# Substitutions in a minibinder against a resolvase/invertase-type recombinase

The target is a resolvase/invertase-type recombinase catalytic domain-containing protein.

Target sequence: MVSGEVSSGQGSGRRPLRVAIAARVSTKEKEQDPETQLRPLREHVARQENAELIGEFVDRASADDLRGRREWRRLLELAQARQVDLIVVWRLDRAFRSVLDGAQTLKQLRAWGCGLRSLQEPWIDTTTPFGEALFYITVAWAQQG

Starting binder sequence: NPEIRAKRRRLRELLPLAKAAYREYRRQMREEGIDNEELYQRVNRLMQEMFDTGEEIERLLAQ

Folding the sequences together gives this model.
Amino acid sequence: MVSGEVSSGQGSGRRPLRVAIAARVSTKEKEQDPETQLRPLREHVARQENAELIGEFVDRASADDLRGRREWRRLLELAQARQVDLIVVWRLDRAFRSVLDGAQTLKQLRAWGCGLRSLQEPWIDTTTPFGEALFYITVAWAQQG
Amino acid sequence: NPEIRAKRRRLRELLPLAKAAYREYRRQMREEGIDNEELYQRVNRLMQEMFDTGEEIERLLAQ
């Protein structure tokens, strides 16, 4: 049995990819409207073949403000419940404070069957093997100091 | 396969440039509080070329 071929869609492609978009602006981003992130994110999802935008998750908080990032936490809970297949962000620093923080979350998302993609850094795409490898290379660079 | 060898050579050329740009971008952000857009774009271009090159290598190896 080919393990990678077993899916709930039975290979028909009838079930759309459940995509969430996430945006974050800090208290210092008064010049940046969250719509600047959301508009291209919506367009990206609309262009994705067989995809459904299941929600928009917007926070006004710094990257390391865990209490202020209520929508990000809610999104991760949905992913943990296996209700999200892909999270798309405008730029990686809208999701994580550092690549080291990102590595832990990406491991969790992978275990939950959820990918991460960045629109401004298209090389950050954990749905591809080389994109995932490149991400971990930057983690290694960050750990080196 | 000479095509794969050339692409691997290109990755070897890109890697130190990308690392240097990434480290300087990160240094300016962490130590000086500067989000240097020019450095960000340089890192992005170098990493994107590595990504495209790596994807091509994987495609060729799957043939």

All structures and binding effects described here are computed, not measured.

## 1. G54V

Binder G54, in helix 2, only grazes target F130. Carrying G54V, the binder is predicted to interact far more weakly than the template (the best design so far, here the starting one). No reliable pose emerges, perhaps because a branched side chain cannot fit beside F130. The substitution is dropped.

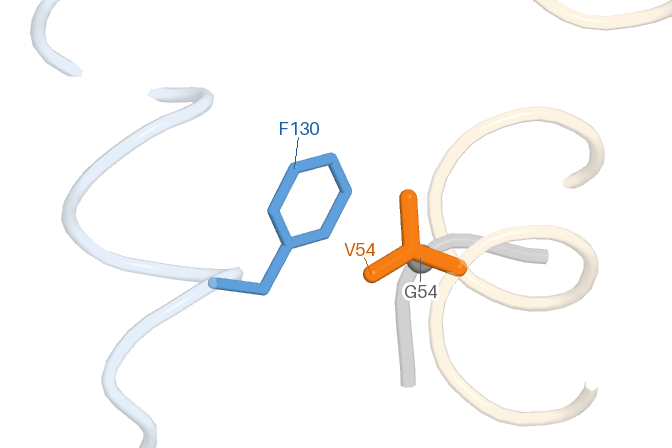
G54V near target F130, with the old side chain gray, the new one orange and target residues blue. In every panel, a dashed line is a polar contact in that particular model; the text counts only contacts that most of the models share.

## 2. A18I and E58M

Binder A18, in helix 1, rests against target W141, while E58, in helix 2, skims target P129 and F130. The binder with A18I and E58M is expected to underperform the template by a wide margin. Its placement is uncertain. Isoleucine may crowd W141, but the two effects cannot be separated, and neither substitution is kept.

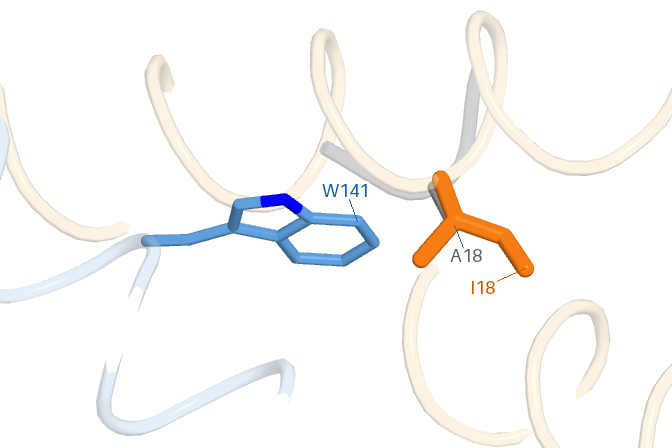
A18I beside target W141.

## 3. K19F and N44Y

Binder K19, in helix 1, lies against target W141 and hydrogen-bonds to Q144. Binder N44, in helix 2, contacts target E121 and hydrogen-bonds to W123 and the Q120 backbone. The prediction flags K19F with N44Y as probably far looser than the template. No dependable complex forms. Both changes put rings in place of hydrogen-bonding side chains, so either could be responsible. The template stands.

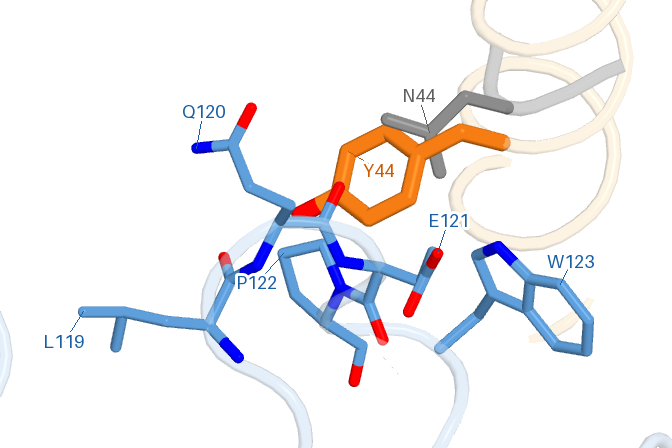
N44Y laid onto the earlier design's pose, with target L119 through W123.

## 4. F51Y

Binder F51, in helix 2, sits against target W123, G131 and L134. By the model's reckoning, the F51Y variant binds about as well as the template. Tyrosine keeps those contacts and adds a hydrogen bond to target T128, whose benefit may be offset by the cost of taking the hydroxyl out of water. F51 stays.

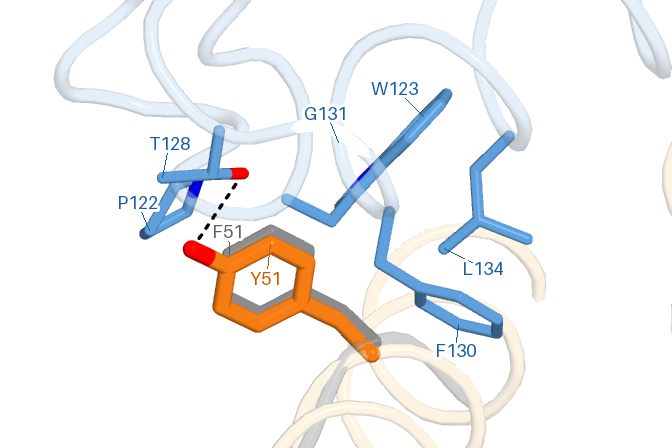
F51Y among target W123, T128, G131 and L134.

## 5. L15G and M50F

Binder L15, in helix 1, contacts target W141, and M50, in helix 2, contacts target L134. With L15G and M50F, the modelled interaction is much weaker than the template's. The pose is unresolved. Glycine removes nonpolar surface and tends to destabilize helices, while phenylalanine adds rigid bulk; either could hurt. Both are discarded.

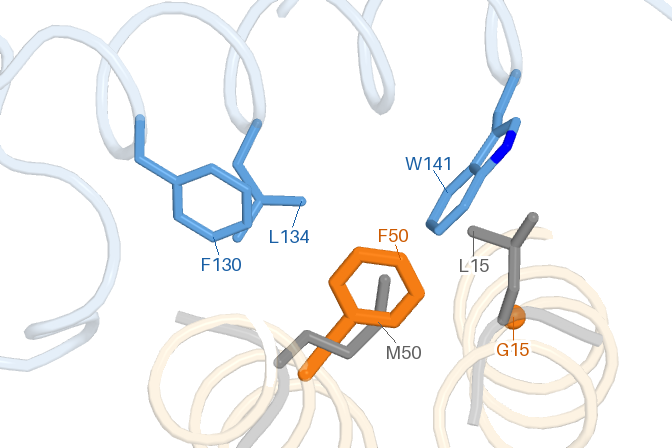
L15G and M50F with target F130, L134 and W141.

## 6. R23Q

Binder R23, in helix 1, has no persistent contact with the target. The binder with R23Q is predicted to outbind the template. Glutamine hydrogen-bonds to the backbone of target W141, and binder F51 gains contact with target D125. The shorter, neutral amide seems better placed to reach that backbone. This variant becomes the template.

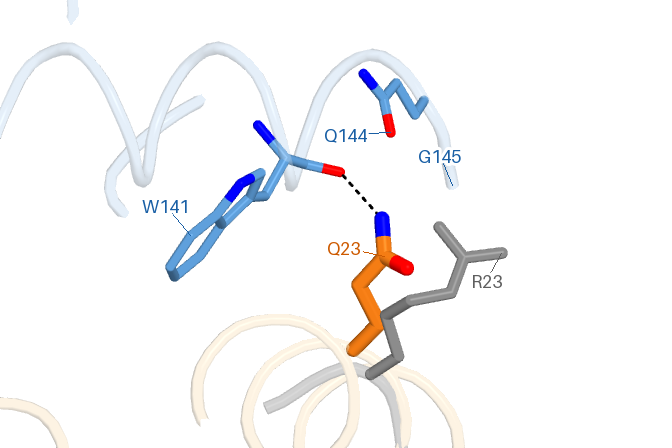
R23Q near target W141, Q144 and G145.

## 7. M50F

M50F now comes alone, replacing the binder methionine that touches target L134. The model marks it as probably much looser than the template. No trustworthy pose is found, suggesting that this space suits a flexible chain better than a ring. This substitution could by itself account for variant 5, leaving the effect of L15G unknown. M50 is retained.

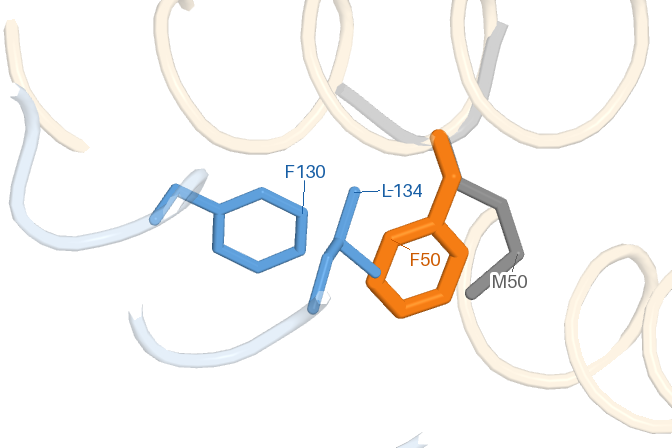
M50F laid onto the earlier design's pose, beside target F130 and L134.

## 8. A18W

A18W replaces the binder's small methyl group against target W141 with an indole. By the model's reckoning, this variant is a far weaker binder than the template. It has no settled position on the target. Together with variant 2, this suggests little spare room at position 18, and alanine stays.

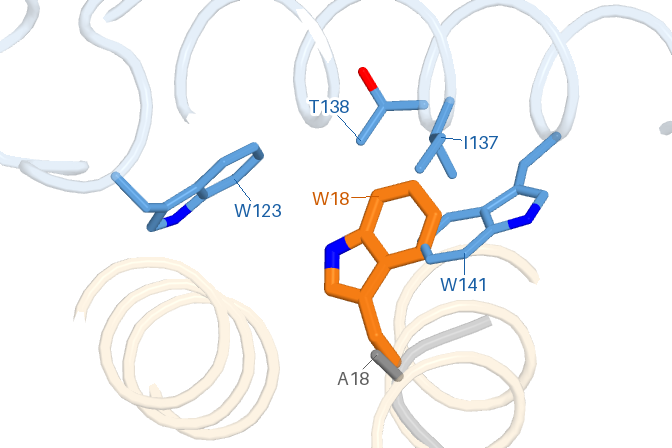
A18W laid onto the earlier design's pose, with target W123, I137, T138 and W141.

## 9. K19A

K19A shortens the binder lysine that contacts target W141 and hydrogen-bonds to Q144. Carrying K19A, the binder forms a much weaker predicted interaction than the template does. Alanine still touches W141, but the Q144 bond disappears. Binder Y22 also loses target T138, binder F51 loses target D125, and the salt bridge from binder D35 to target R91 breaks. Lysine's reach and polar tip may therefore help seat the whole binder, and K19 is kept.

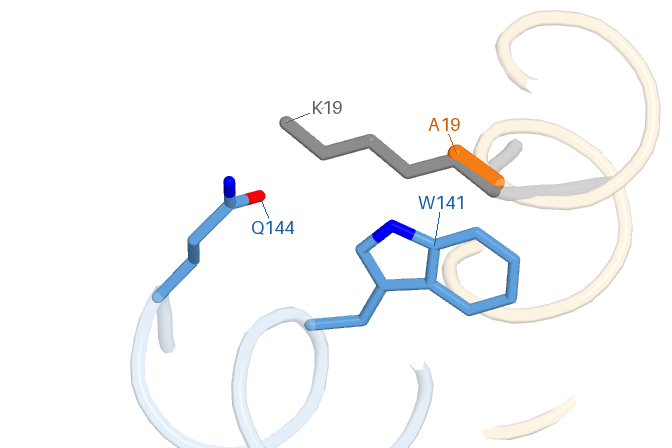
K19A beside target W141 and Q144.

## 10. Y40F

Binder Y40, in helix 2, lies against target R91 and E121 and hydrogen-bonds to the latter. The binder with Y40F is expected to roughly match the template. Phenylalanine gives up the hydrogen bond, keeps both packing contacts and adds target Q120, so the ring appears to matter more than the hydroxyl. The template is unchanged.

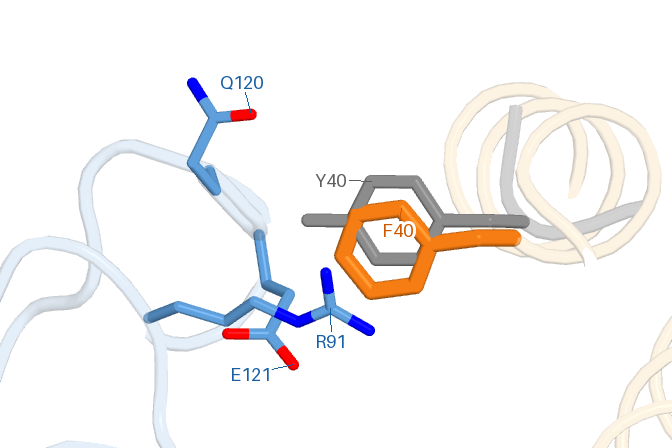
Y40F with target R91, Q120 and E121.

## 11. K19N and N44F

These substitutions replace binder K19, which meets target W141 and Q144, and binder N44, which meets target Q120, E121 and W123. K19N with N44F is flagged as probably far looser than the template in the prediction. No convincing pose results. Asparagine may be too short to reach Q144, and phenylalanine cannot reproduce N44's hydrogen bonds, though their separate costs are unknown. Neither is adopted.

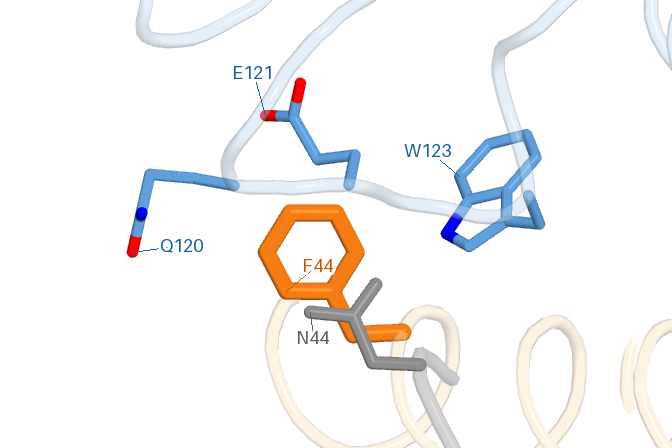
N44F with target Q120, E121 and W123.

## 12. N44D

N44D puts a carboxylate in place of the binder amide that bonds to target W123 and the Q120 backbone, next to E121. The model reckons this variant a much weaker binder than the template. Its pose is undetermined. Aspartate is similar in size but lacks a side-chain hydrogen-bond donor and brings negative charge toward E121. A need for a compact, neutral amide would also fit variants 3 and 11. N44 remains.

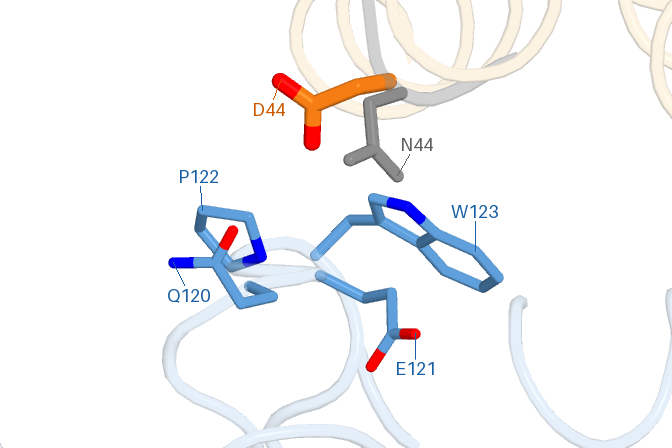
N44D beside target Q120, E121, P122 and W123.

## 13. Y25H and Q48N

Binder Y25, in helix 1, hydrogen-bonds to target R91, and Q48, in helix 2, bonds to the backbone of target W123. Carrying Y25H and Q48N, the binder is predicted to interact more strongly than the template. H25 only brushes R91, while N48 keeps the backbone bond and nestles against target P122 and W123. Binder Y22, R30 and F51 lose contacts with target A142, G145 and D125, respectively. A snugger fit of the shorter amide may outweigh these losses, but neither substitution is isolated. Both enter the template.

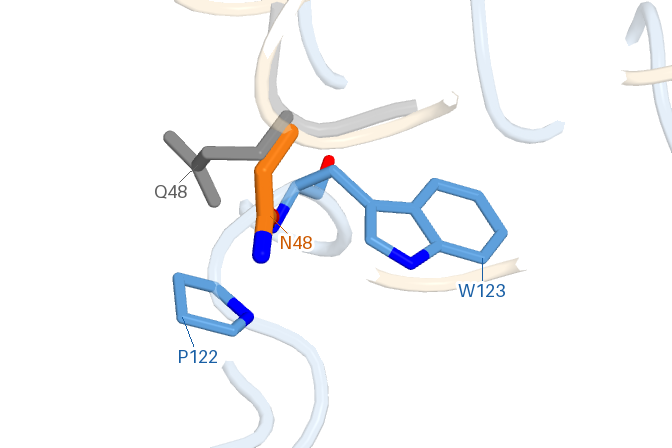
Q48N against target P122 and W123.

## 14. Y22F and R26H

In helix 1, binder Y22 contacts target T138 and W141, and R26 contacts target A142. The binder with Y22F and R26H outbinds the template in the model. F22 keeps its contacts and adds target V99 and A142, while H26 still meets A142. Binder Q23 now packs against target W141, and F51 regains target D125. Losing the hydroxyl may let the ring settle into a nonpolar patch, although the gain belongs to the pair. Both are carried forward.

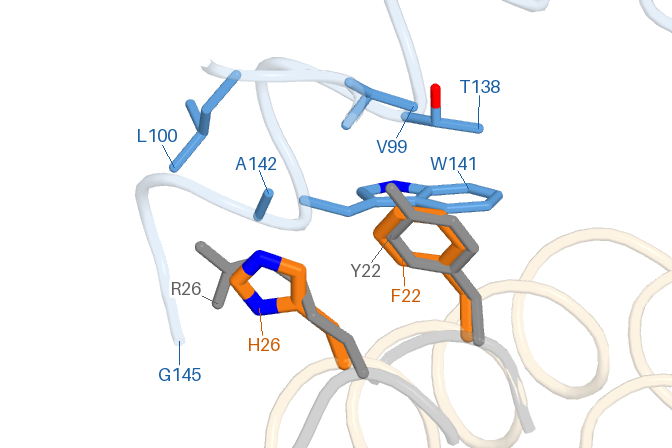
Y22F and R26H with target V99, T138, W141 and A142.

## 15. E55K

In the current template, binder E55, in helix 2, touches and hydrogen-bonds to target T128. The prediction marks E55K as probably indistinguishable from the template. Lysine makes no lasting target contact, while binder F51 picks up target P122. The T128 bond thus appears dispensable, or its loss is compensated. E55 stays.

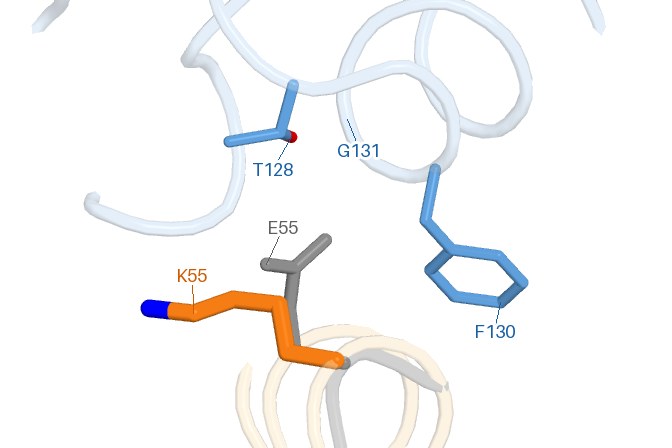
E55K near target T128, F130 and G131.

## 16. Y40W and M47F

In helix 2, binder Y40 contacts target R91 and E121, and M47 contacts target W123, L134 and W141. By the model's reckoning, the Y40W and M47F variant binds far more weakly than the template. W40 keeps its packing and hydrogen bond with E121 but leaves R91, which gains a salt bridge to binder E37. F47 adds target T138, while binder F51 loses target D125 and binder E55 loses target T128. The larger rings may displace helix 2, though neither can be singled out. Both are dropped.

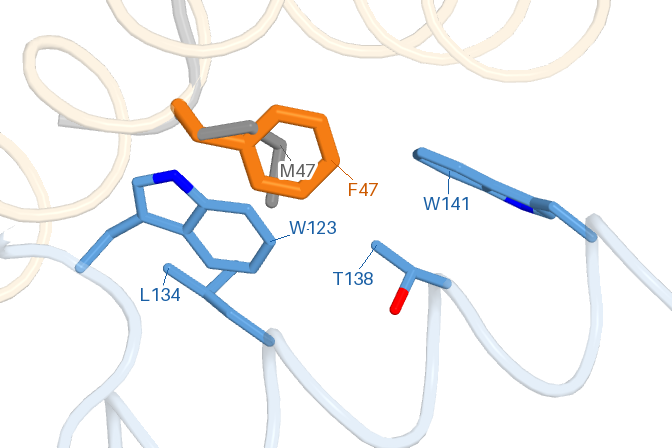
M47F among target W123, L134, T138 and W141.

## Final design and target preferences

The best design is variant 14, carrying Y22F, R23Q, Y25H, R26H and Q48N. It has a confidently modelled interface and is predicted to bind far more strongly than the starting design.

Final binder sequence: NPEIRAKRRRLRELLPLAKAAFQEHHRQMREEGIDNEELYQRVNRLMNEMFDTGEEIERLLAQ

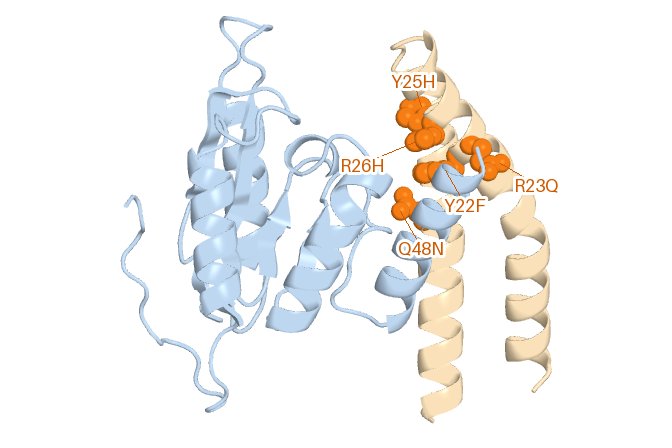
The final complex, with the target pale blue, the binder pale orange and side chains that differ from the start as orange spheres.

The predictions favor a closely fitted nonpolar face over target F130, L134, W123 and W141. Binder L11, L15, A18, F22, M47, M50 and F51 supply it, with a small residue preferred at 18 and flexible methionine at 50. Glycine is favored over valine at 54. Either phenylalanine or tyrosine serves at 40 and 51.

Around this face, the predictions favor lysine at 19 for target Q144, glutamine at 23 for the W141 backbone, and asparagine at 44 for target Q120 and W123. N48 with H25, and F22 with H26, are supported only as pairs. Binder D35 bridges to target R91, despite lying near the like-charged target D93, but is not varied.

The changes to avoid, by these predictions, are added bulk at 18, 50 or 54, truncation of K19, negative charge at 44, and larger rings at 40 and 47 together.